Client: My binder covers a long helical face of the chromosome partition protein Smc from Botrimarina hoheduenensis, where leucines and aromatic rings lie among glutamines and glutamates.

The target is MTKTTFNLTQAGRIIGKSRATVQRALASGKLSYELDENQNRIVRADELIRVYGDQAKFDRAEGRGPATEAPPPEATRSELSPQFLKLQDQLISQYRGEVERLESALKRAQEGQNLITSLIEDQRSSEAKWQATFEAQAETIANRLASQNNEQLKRLETRHEKETAQLKKLVQAERSKSLWRKLFG

The starting binder is MSEREVIRLFRLADRAFSRLERRLRELERAAGDNPVARRQVRRLQRRLDRSFDRIARRIVRYYERSQ

Backbone model:
Amino acid sequence: MTKTTFNLTQAGRIIGKSRATVQRALASGKLSYELDENQNRIVRADELIRVYGDQAKFDRAEGRGPATEAPPPEATRSELSPQFLKLQDQLISQYRGEVERLESALKRAQEGQNLITSLIEDQRSSEAKWQATFEAQAETIANRLASQNNEQLKRLETRHEKETAQLKKLVQAERSKSLWRKLFG
Amino acid sequence: MSEREVIRLFRLADRAFSRLERRLRELERAAGDNPVARRQVRRLQRRLDRSFDRIARRIVRYYERSQ
């Protein structure tokens, strides 16, 4: 029986891309999907042809890829150009930096959330001293986070003040024109 | 964790991985028709996809805990 719908792994095999690349195409709307009765995402053959054209090789759907290739041995890395190796190293370096930065941002967000959660759980004891402690610690955390956001808020407030001043100048200019029209117009 | 912070974290991740994707497209162009080079590009693409997915799932998990 010939298949006309494929799961994300099969779709990736058909177009020569990873399953994750197919997931991103679905999320972006580049590639349409349907849900089967188990709520699993499936992709129609005609969608794969529409989006990817002759890249879609449906013979691949049932295998692990085109005419199963052995992984190239270590010796074939010597065939990579110096330009390619340089760009590859730059990408890997940038990848590490970007991931490290994102994981630091997530860690800071998690630490703030964990502290607030812990304070909320302790407050369930309903003791007056704990309520004061919770408010002081929450305020300290909020002030620390707000100090970084206050620099951005101050930039926005300064921009808003400049825009408001510009708007007042424009309003005064329009009032001057309106008064002039009333007197002479 | 507020919805505003979740949106900020997603935007940070999207911008970071968009920069990495542009670098990967440069690497793909440098690979040309070299099959070894193209295999390395596909490996890196899968690595980027998995990393983005992992980070996105962590952001969603942290948001759900704050509900």

Consultant: Its two helices lie along that face, with their connecting loop near the target's F84, their middles over L91 and Y95, and their free ends near L106. Every structure and outcome here is computed from a model of the interface, not measured. We compare each design with the parent, the best design so far.

Client: What does Q45->R do in the second helix?

Consultant: It scores below the parent. Neither side chain keeps a steady hold on the target, so local contacts don't explain the drop. The binder shifts, though, and its F17 leaves the target's L102.

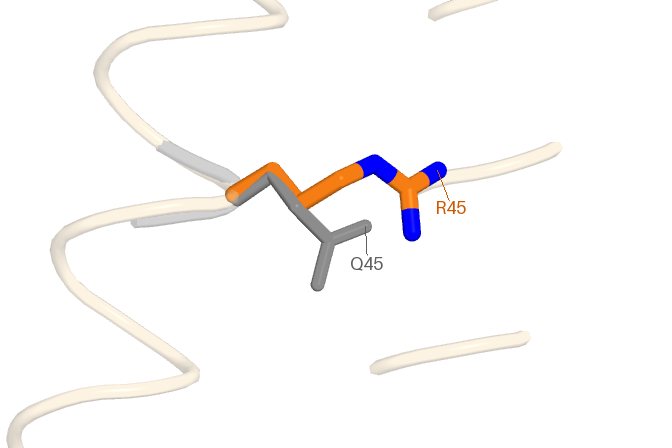
Q45->R, with the old side chain in gray and the new in orange; target residues, blue in the close-ups, are too distant to appear here. Throughout, dashed lines are the polar contacts of just the one model drawn; only those that persist from model to model count as bonds in the text.

Client: And A31->V, at the end of the first helix?

Consultant: By the model, it is far less likely to bind. The alanine rests against the target's F84, and with valine the binder has no reliable placement. A branched side chain may be too bulky beside that ring.

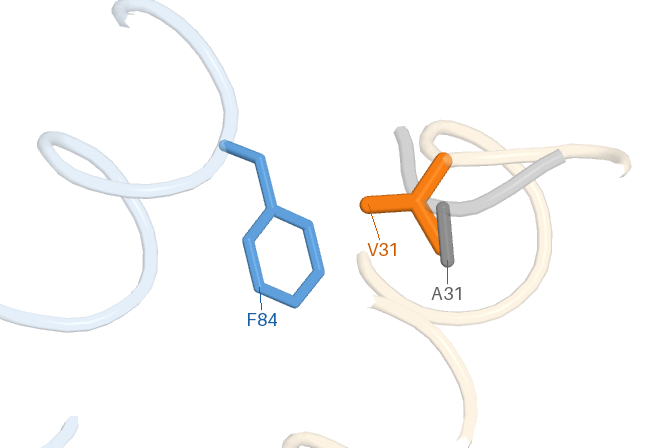
A31->V beside the target's F84.

Client: How about A37->M, just past the loop?

Consultant: That falls below the parent. Alanine touches the target's F84, while methionine also reaches L80 and S81. But the binder moves, its L24 losing the target's L91 and its R47 losing Y95. The extra reach may come at the expense of the central fit.

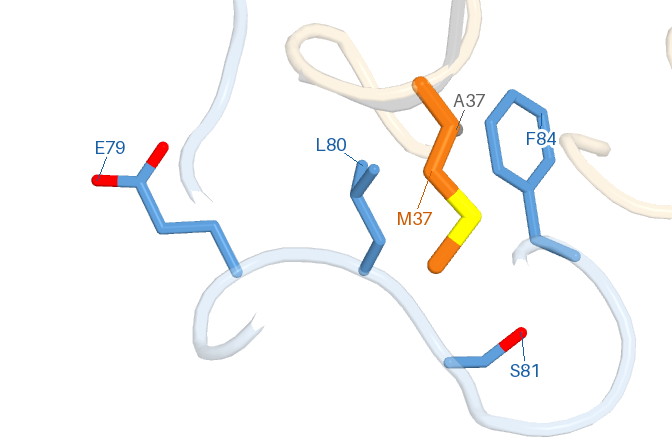
A37->M with the target's E79, L80, S81 and F84.

Client: What happens with L24->F/R47->G/R54->Y?

Consultant: It scores far below the parent, with no dependable pose. The binder's L24 and R47 normally meet the target's L91 and Y95, while R54 has no steady partner. A ring could crowd L91, and glycine removes a side chain from Y95, but the effects can't be separated.

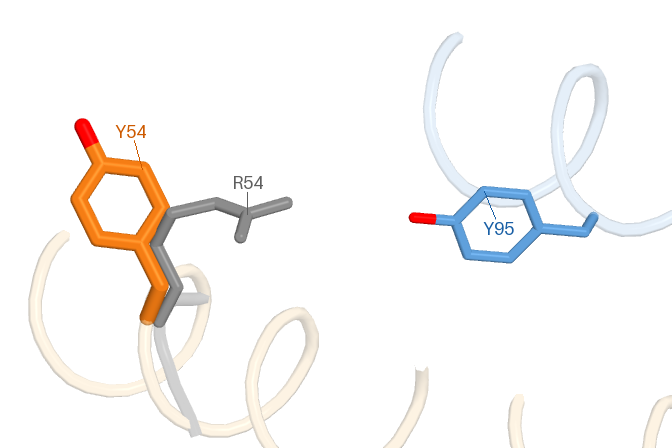
R54->Y near the target's Y95.

Client: And A16->Y in the first helix?

Consultant: Binding is much less likely, by the model. The alanine sits against the target's E98, and with tyrosine no convincing complex forms. The helices probably run too close here to admit a ring.

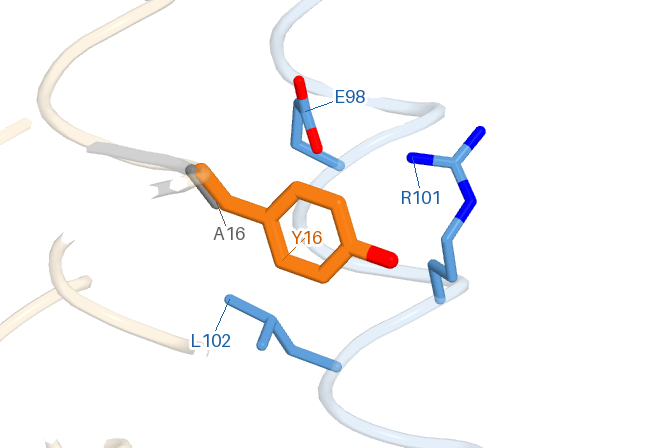
A16->Y among the target's E98, R101 and L102.

Client: How does R23->P/V41->I/R47->Q fare?

Consultant: It lands far below the parent. Proline still touches the target's L91 but loses arginine's hydrogen bonds to Q90 and Q94, and it tends to disrupt helices. Isoleucine keeps valine's contact with the target's F84, while glutamine lets go of Y95. Proline is a plausible cause, though it isn't isolated.

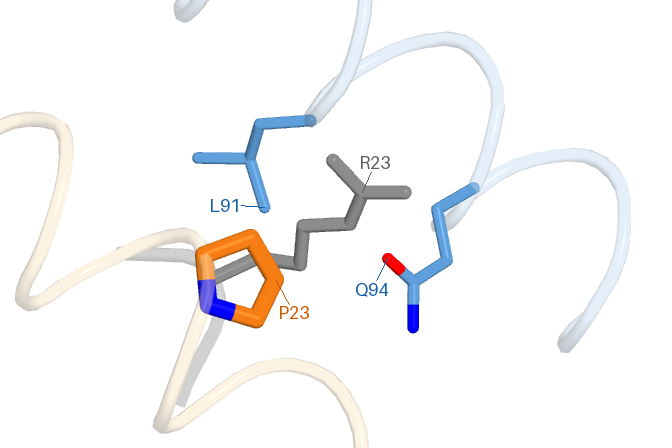
R23->P with the target's L91 and Q94.

Client: What about L44->N in the second helix?

Consultant: The model makes it more likely to bind, so it becomes the parent. Leucine only grazes the target's Q88, L91 and I92, whereas asparagine settles against L91. The binder's A30 also gains the target's F84, while its L24 loses L91. A compact polar side chain may suit this spot next to a glutamine.

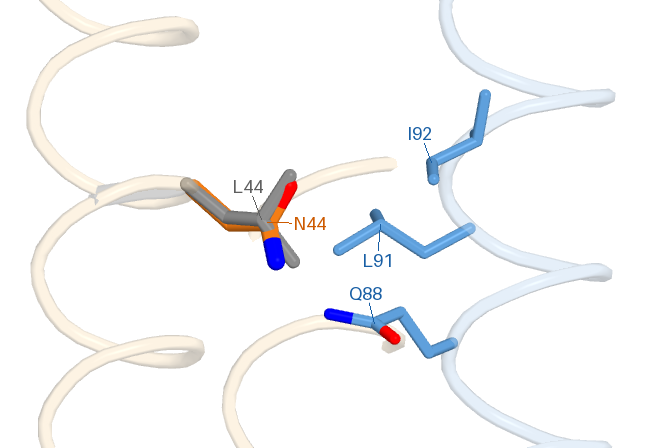
L44->N with the target's Q88, L91 and I92.

Client: And R54->H/R57->Y/E64->Y?

Consultant: It scores about level with the parent, which stays. Faint contacts with the target's Y95 and K182 disappear, and the binder's Y64 brushes the target's A146. Hydrogen bonds from the binder's N34 and Q40 go too, without evident cost. The mutated positions seem peripheral.

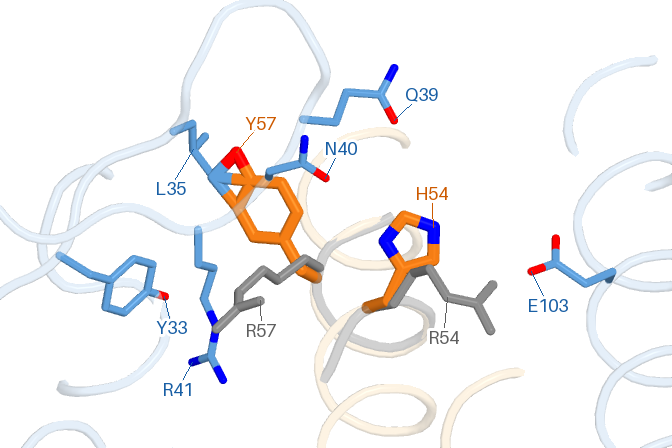
R54->H and R57->Y with the target's Y33, L35, Q39, N40, R41 and E103.

Client: What comes of L20->W/R23->L/Y62->F?

Consultant: It is far less likely to bind, by the model, and its placement is uncertain. The binder's L20 normally nestles among the target's Q94, Y95 and E98, where tryptophan may not fit. The other mutations remove groups that hydrogen-bond to the target's Q90, Q94 and Q110. Any of these could contribute.

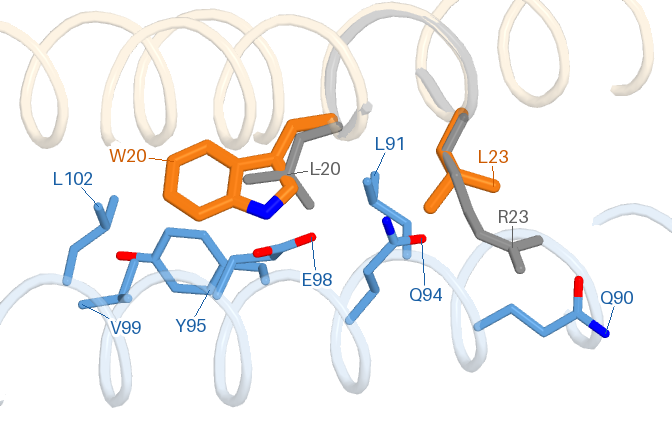
L20->W and R23->L along the target's helix from Q90 to L102.

Client: And E5->M/L9->A/L20->E, all in the first helix?

Consultant: That scores far below the parent, with no trustworthy pose. The binder's E5 only skims the target's A109, but L9 covers A105 and L106, which alanine would struggle to do. Glutamate at 20 would put a negative charge beside the target's E98. Lost hydrophobic cover and repulsion are both possible causes.

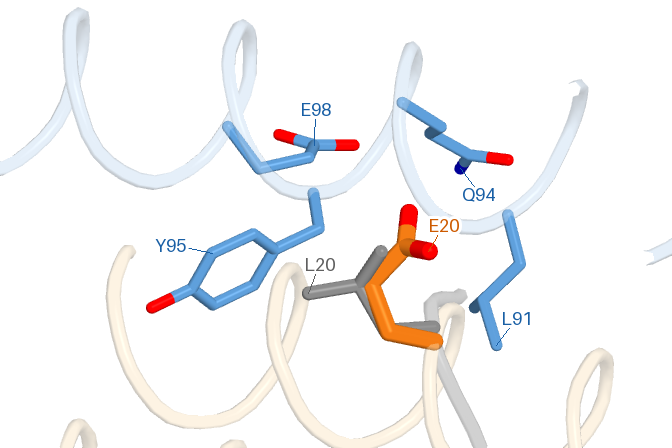
L20->E with the target's L91, Q94, Y95 and E98.

Client: What does A30->V do, near the loop?

Consultant: It roughly ties with the parent and isn't kept. Valine extends alanine's contact with the target's F84 to Q83 and L87, while the binder's Y62 slips off the target's L106. There is room for branching here, but no clear gain.

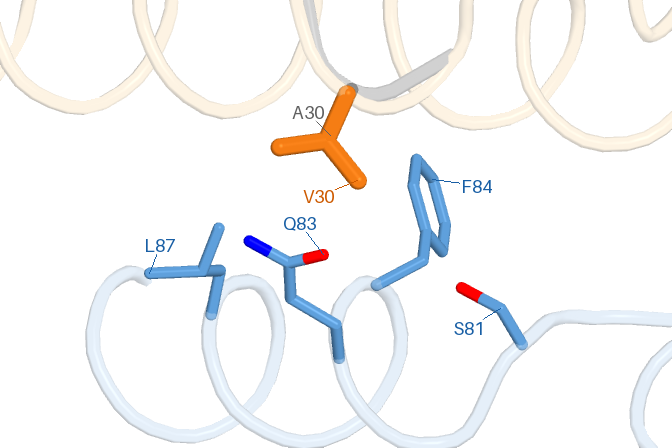
A30->V with the target's S81, Q83, F84 and L87.

Client: How about A16->G/R19->F/R54->Y?

Consultant: The model finds it much less likely to bind. Glycine gives up most of alanine's contact with the target's E98 and L102. Phenylalanine leans on the target's Q94 but forfeits arginine's salt bridge to E98, and tyrosine merely brushes E103. A weaker hold around E98 could explain it, without singling out one mutation.

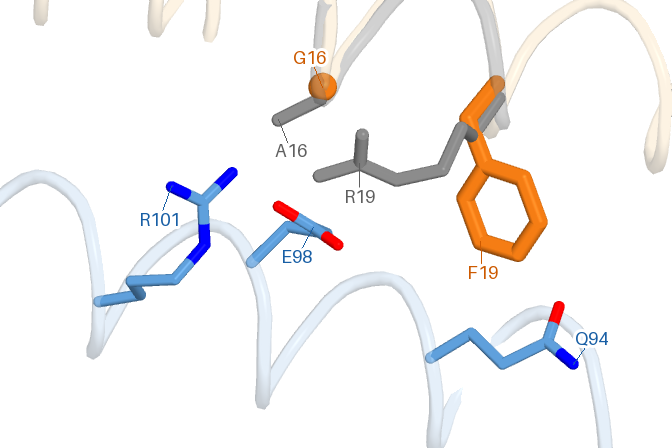
A16->G and R19->F with the target's Q94, E98 and R101.

Client: And E64->M, near the binder's end?

Consultant: Its score is essentially unchanged, so the parent stays. Neither side chain engages the target steadily, which suggests this position contributes little.

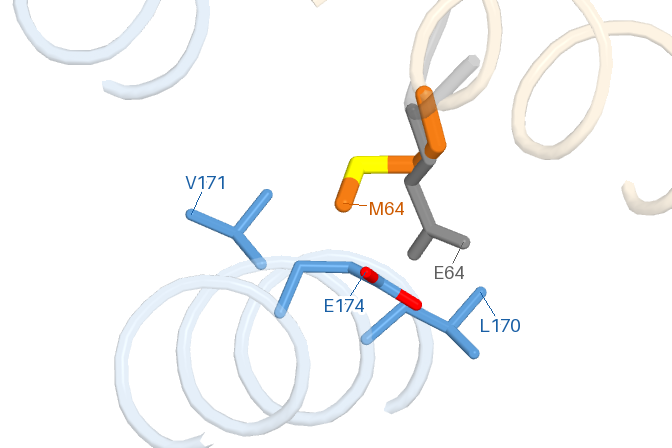
E64->M with the target's L170, V171 and E174.

Client: What about R47->M in the second helix?

Consultant: It scores above the parent and replaces it, with N44 carried along. Both side chains lie against the target's Y95, so the contacts alone don't explain the gain. Methionine may suit the ring by offering a long, flexible surface without arginine's charge.

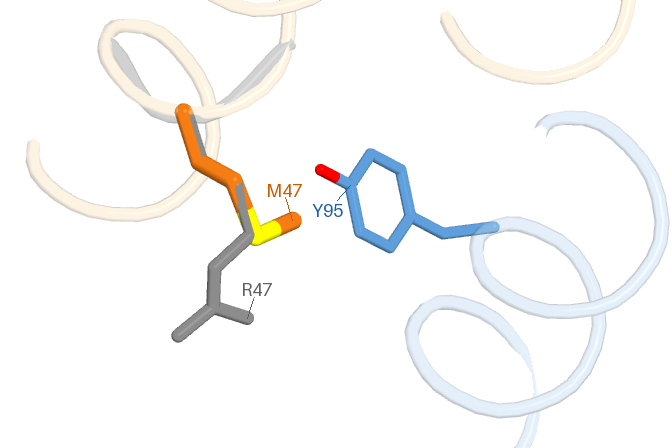
R47->M beside the target's Y95.

Client: How does A30->V/S51->G/Y62->A turn out?

Consultant: By the model it is more likely to bind, and it becomes the parent. Valine rests on the target's Q83, F84 and L87. Glycine gives up serine's hydrogen bond to Y95, and alanine keeps the target's Q110 but leaves L106. Meanwhile the binder's F17 gains the target's Y95, and its L24 regains L91. Smaller side chains may let the helices resettle. Valine alone made no difference in the earlier parent, and no single mutation can take the credit.

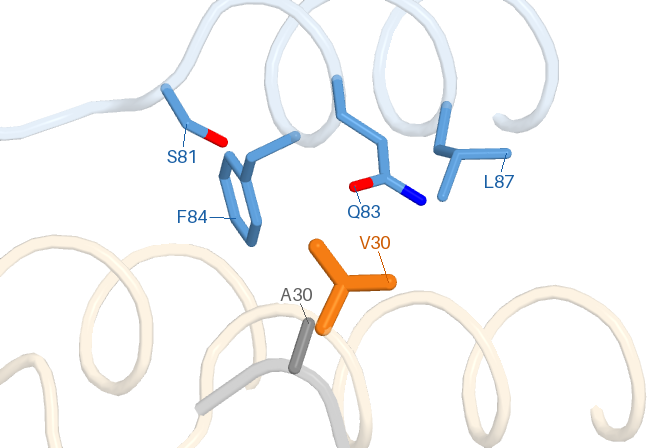
A30->V with the target's S81, Q83, F84 and L87.

Client: And L24->Y, midway along the first helix?

Consultant: It scores far below the parent. Leucine touches the target's L91, but tyrosine finds no steady partner, and the binder's V30 and Q40 come away from the target's L87 and F84. Since the design containing F24 also fared poorly, an aromatic ring probably fits badly here.

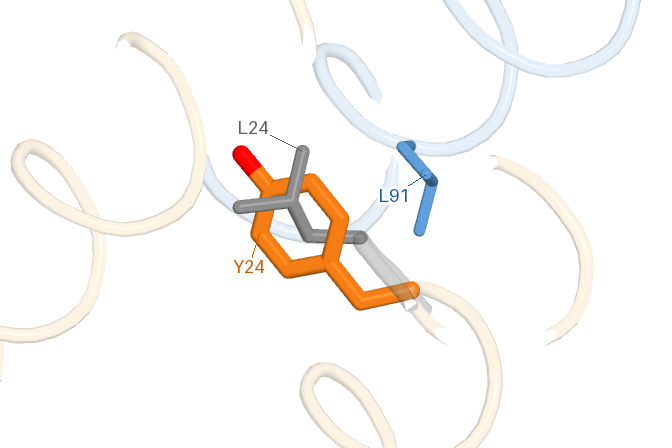
L24->Y near the target's L91.

Client: What does L27->M do, one turn along?

Consultant: It comes out about even, and the parent stays. Methionine keeps leucine's contacts with the target's F84, L87 and Q88 and adds L91, which the binder's L24 then loses. That looks like an exchange between neighbors.

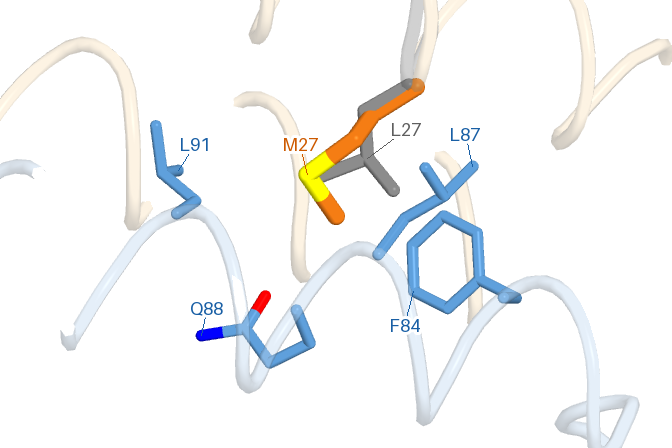
L27->M with the target's F84, L87, Q88 and L91.

Client: Which design is best overall?

Consultant: The one carrying A30->V/L44->N/R47->M/S51->G/Y62->A. It scores far above the start, with a confidently predicted interface in which the binder's N44 also hydrogen-bonds to the target's Q88.

Its sequence is MSEREVIRLFRLADRAFSRLERRLRELERVAGDNPVARRQVRRNQRMLDRGFDRIARRIVRAYERSQ

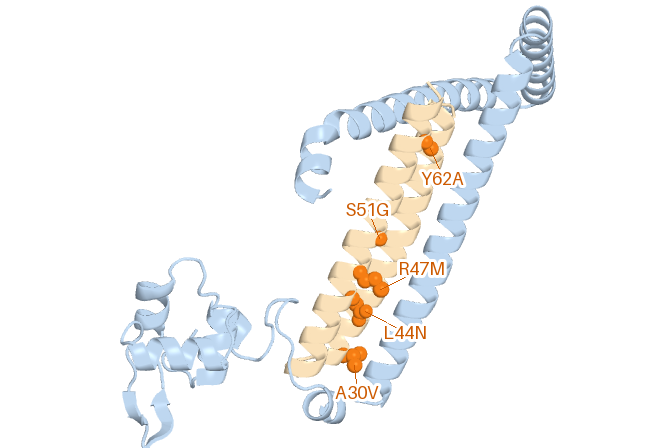
The final complex, with the target in pale blue, the binder in pale orange and the mutated side chains as orange spheres.

Client: So what does this target want from a binder?

Consultant: The predictions favor a close, mostly nonpolar fit along the target's F84, L87, L91, Y95, L102 and L106. Around F84, that means alanine at binder positions 31 and 37, with leucine or methionine at 27 and room for valine at 30. In the middle, they favor alanine at 16, leucine at 24, asparagine at 44 and methionine at 47. The binder's L9, F17, L20, L48 and I55 complete the modelled hydrophobic strip, though none is tested alone.

Along the edges, the best design keeps arginines at 19, 23 and 58, facing the target's E98, Q90 and Q94, and E103 respectively. Small residues at 51 and 62 are favored as part of a combination, while 57 and 64 seem tolerant.

The predictions argue against rings at 16 or 24, extra bulk at 31 or 37, and arginine at 45. Less directly, they caution against proline at 23 and tryptophan or glutamate at 20. Added contacts alone don't make binding more likely in the model; how the whole binder sits appears to matter more.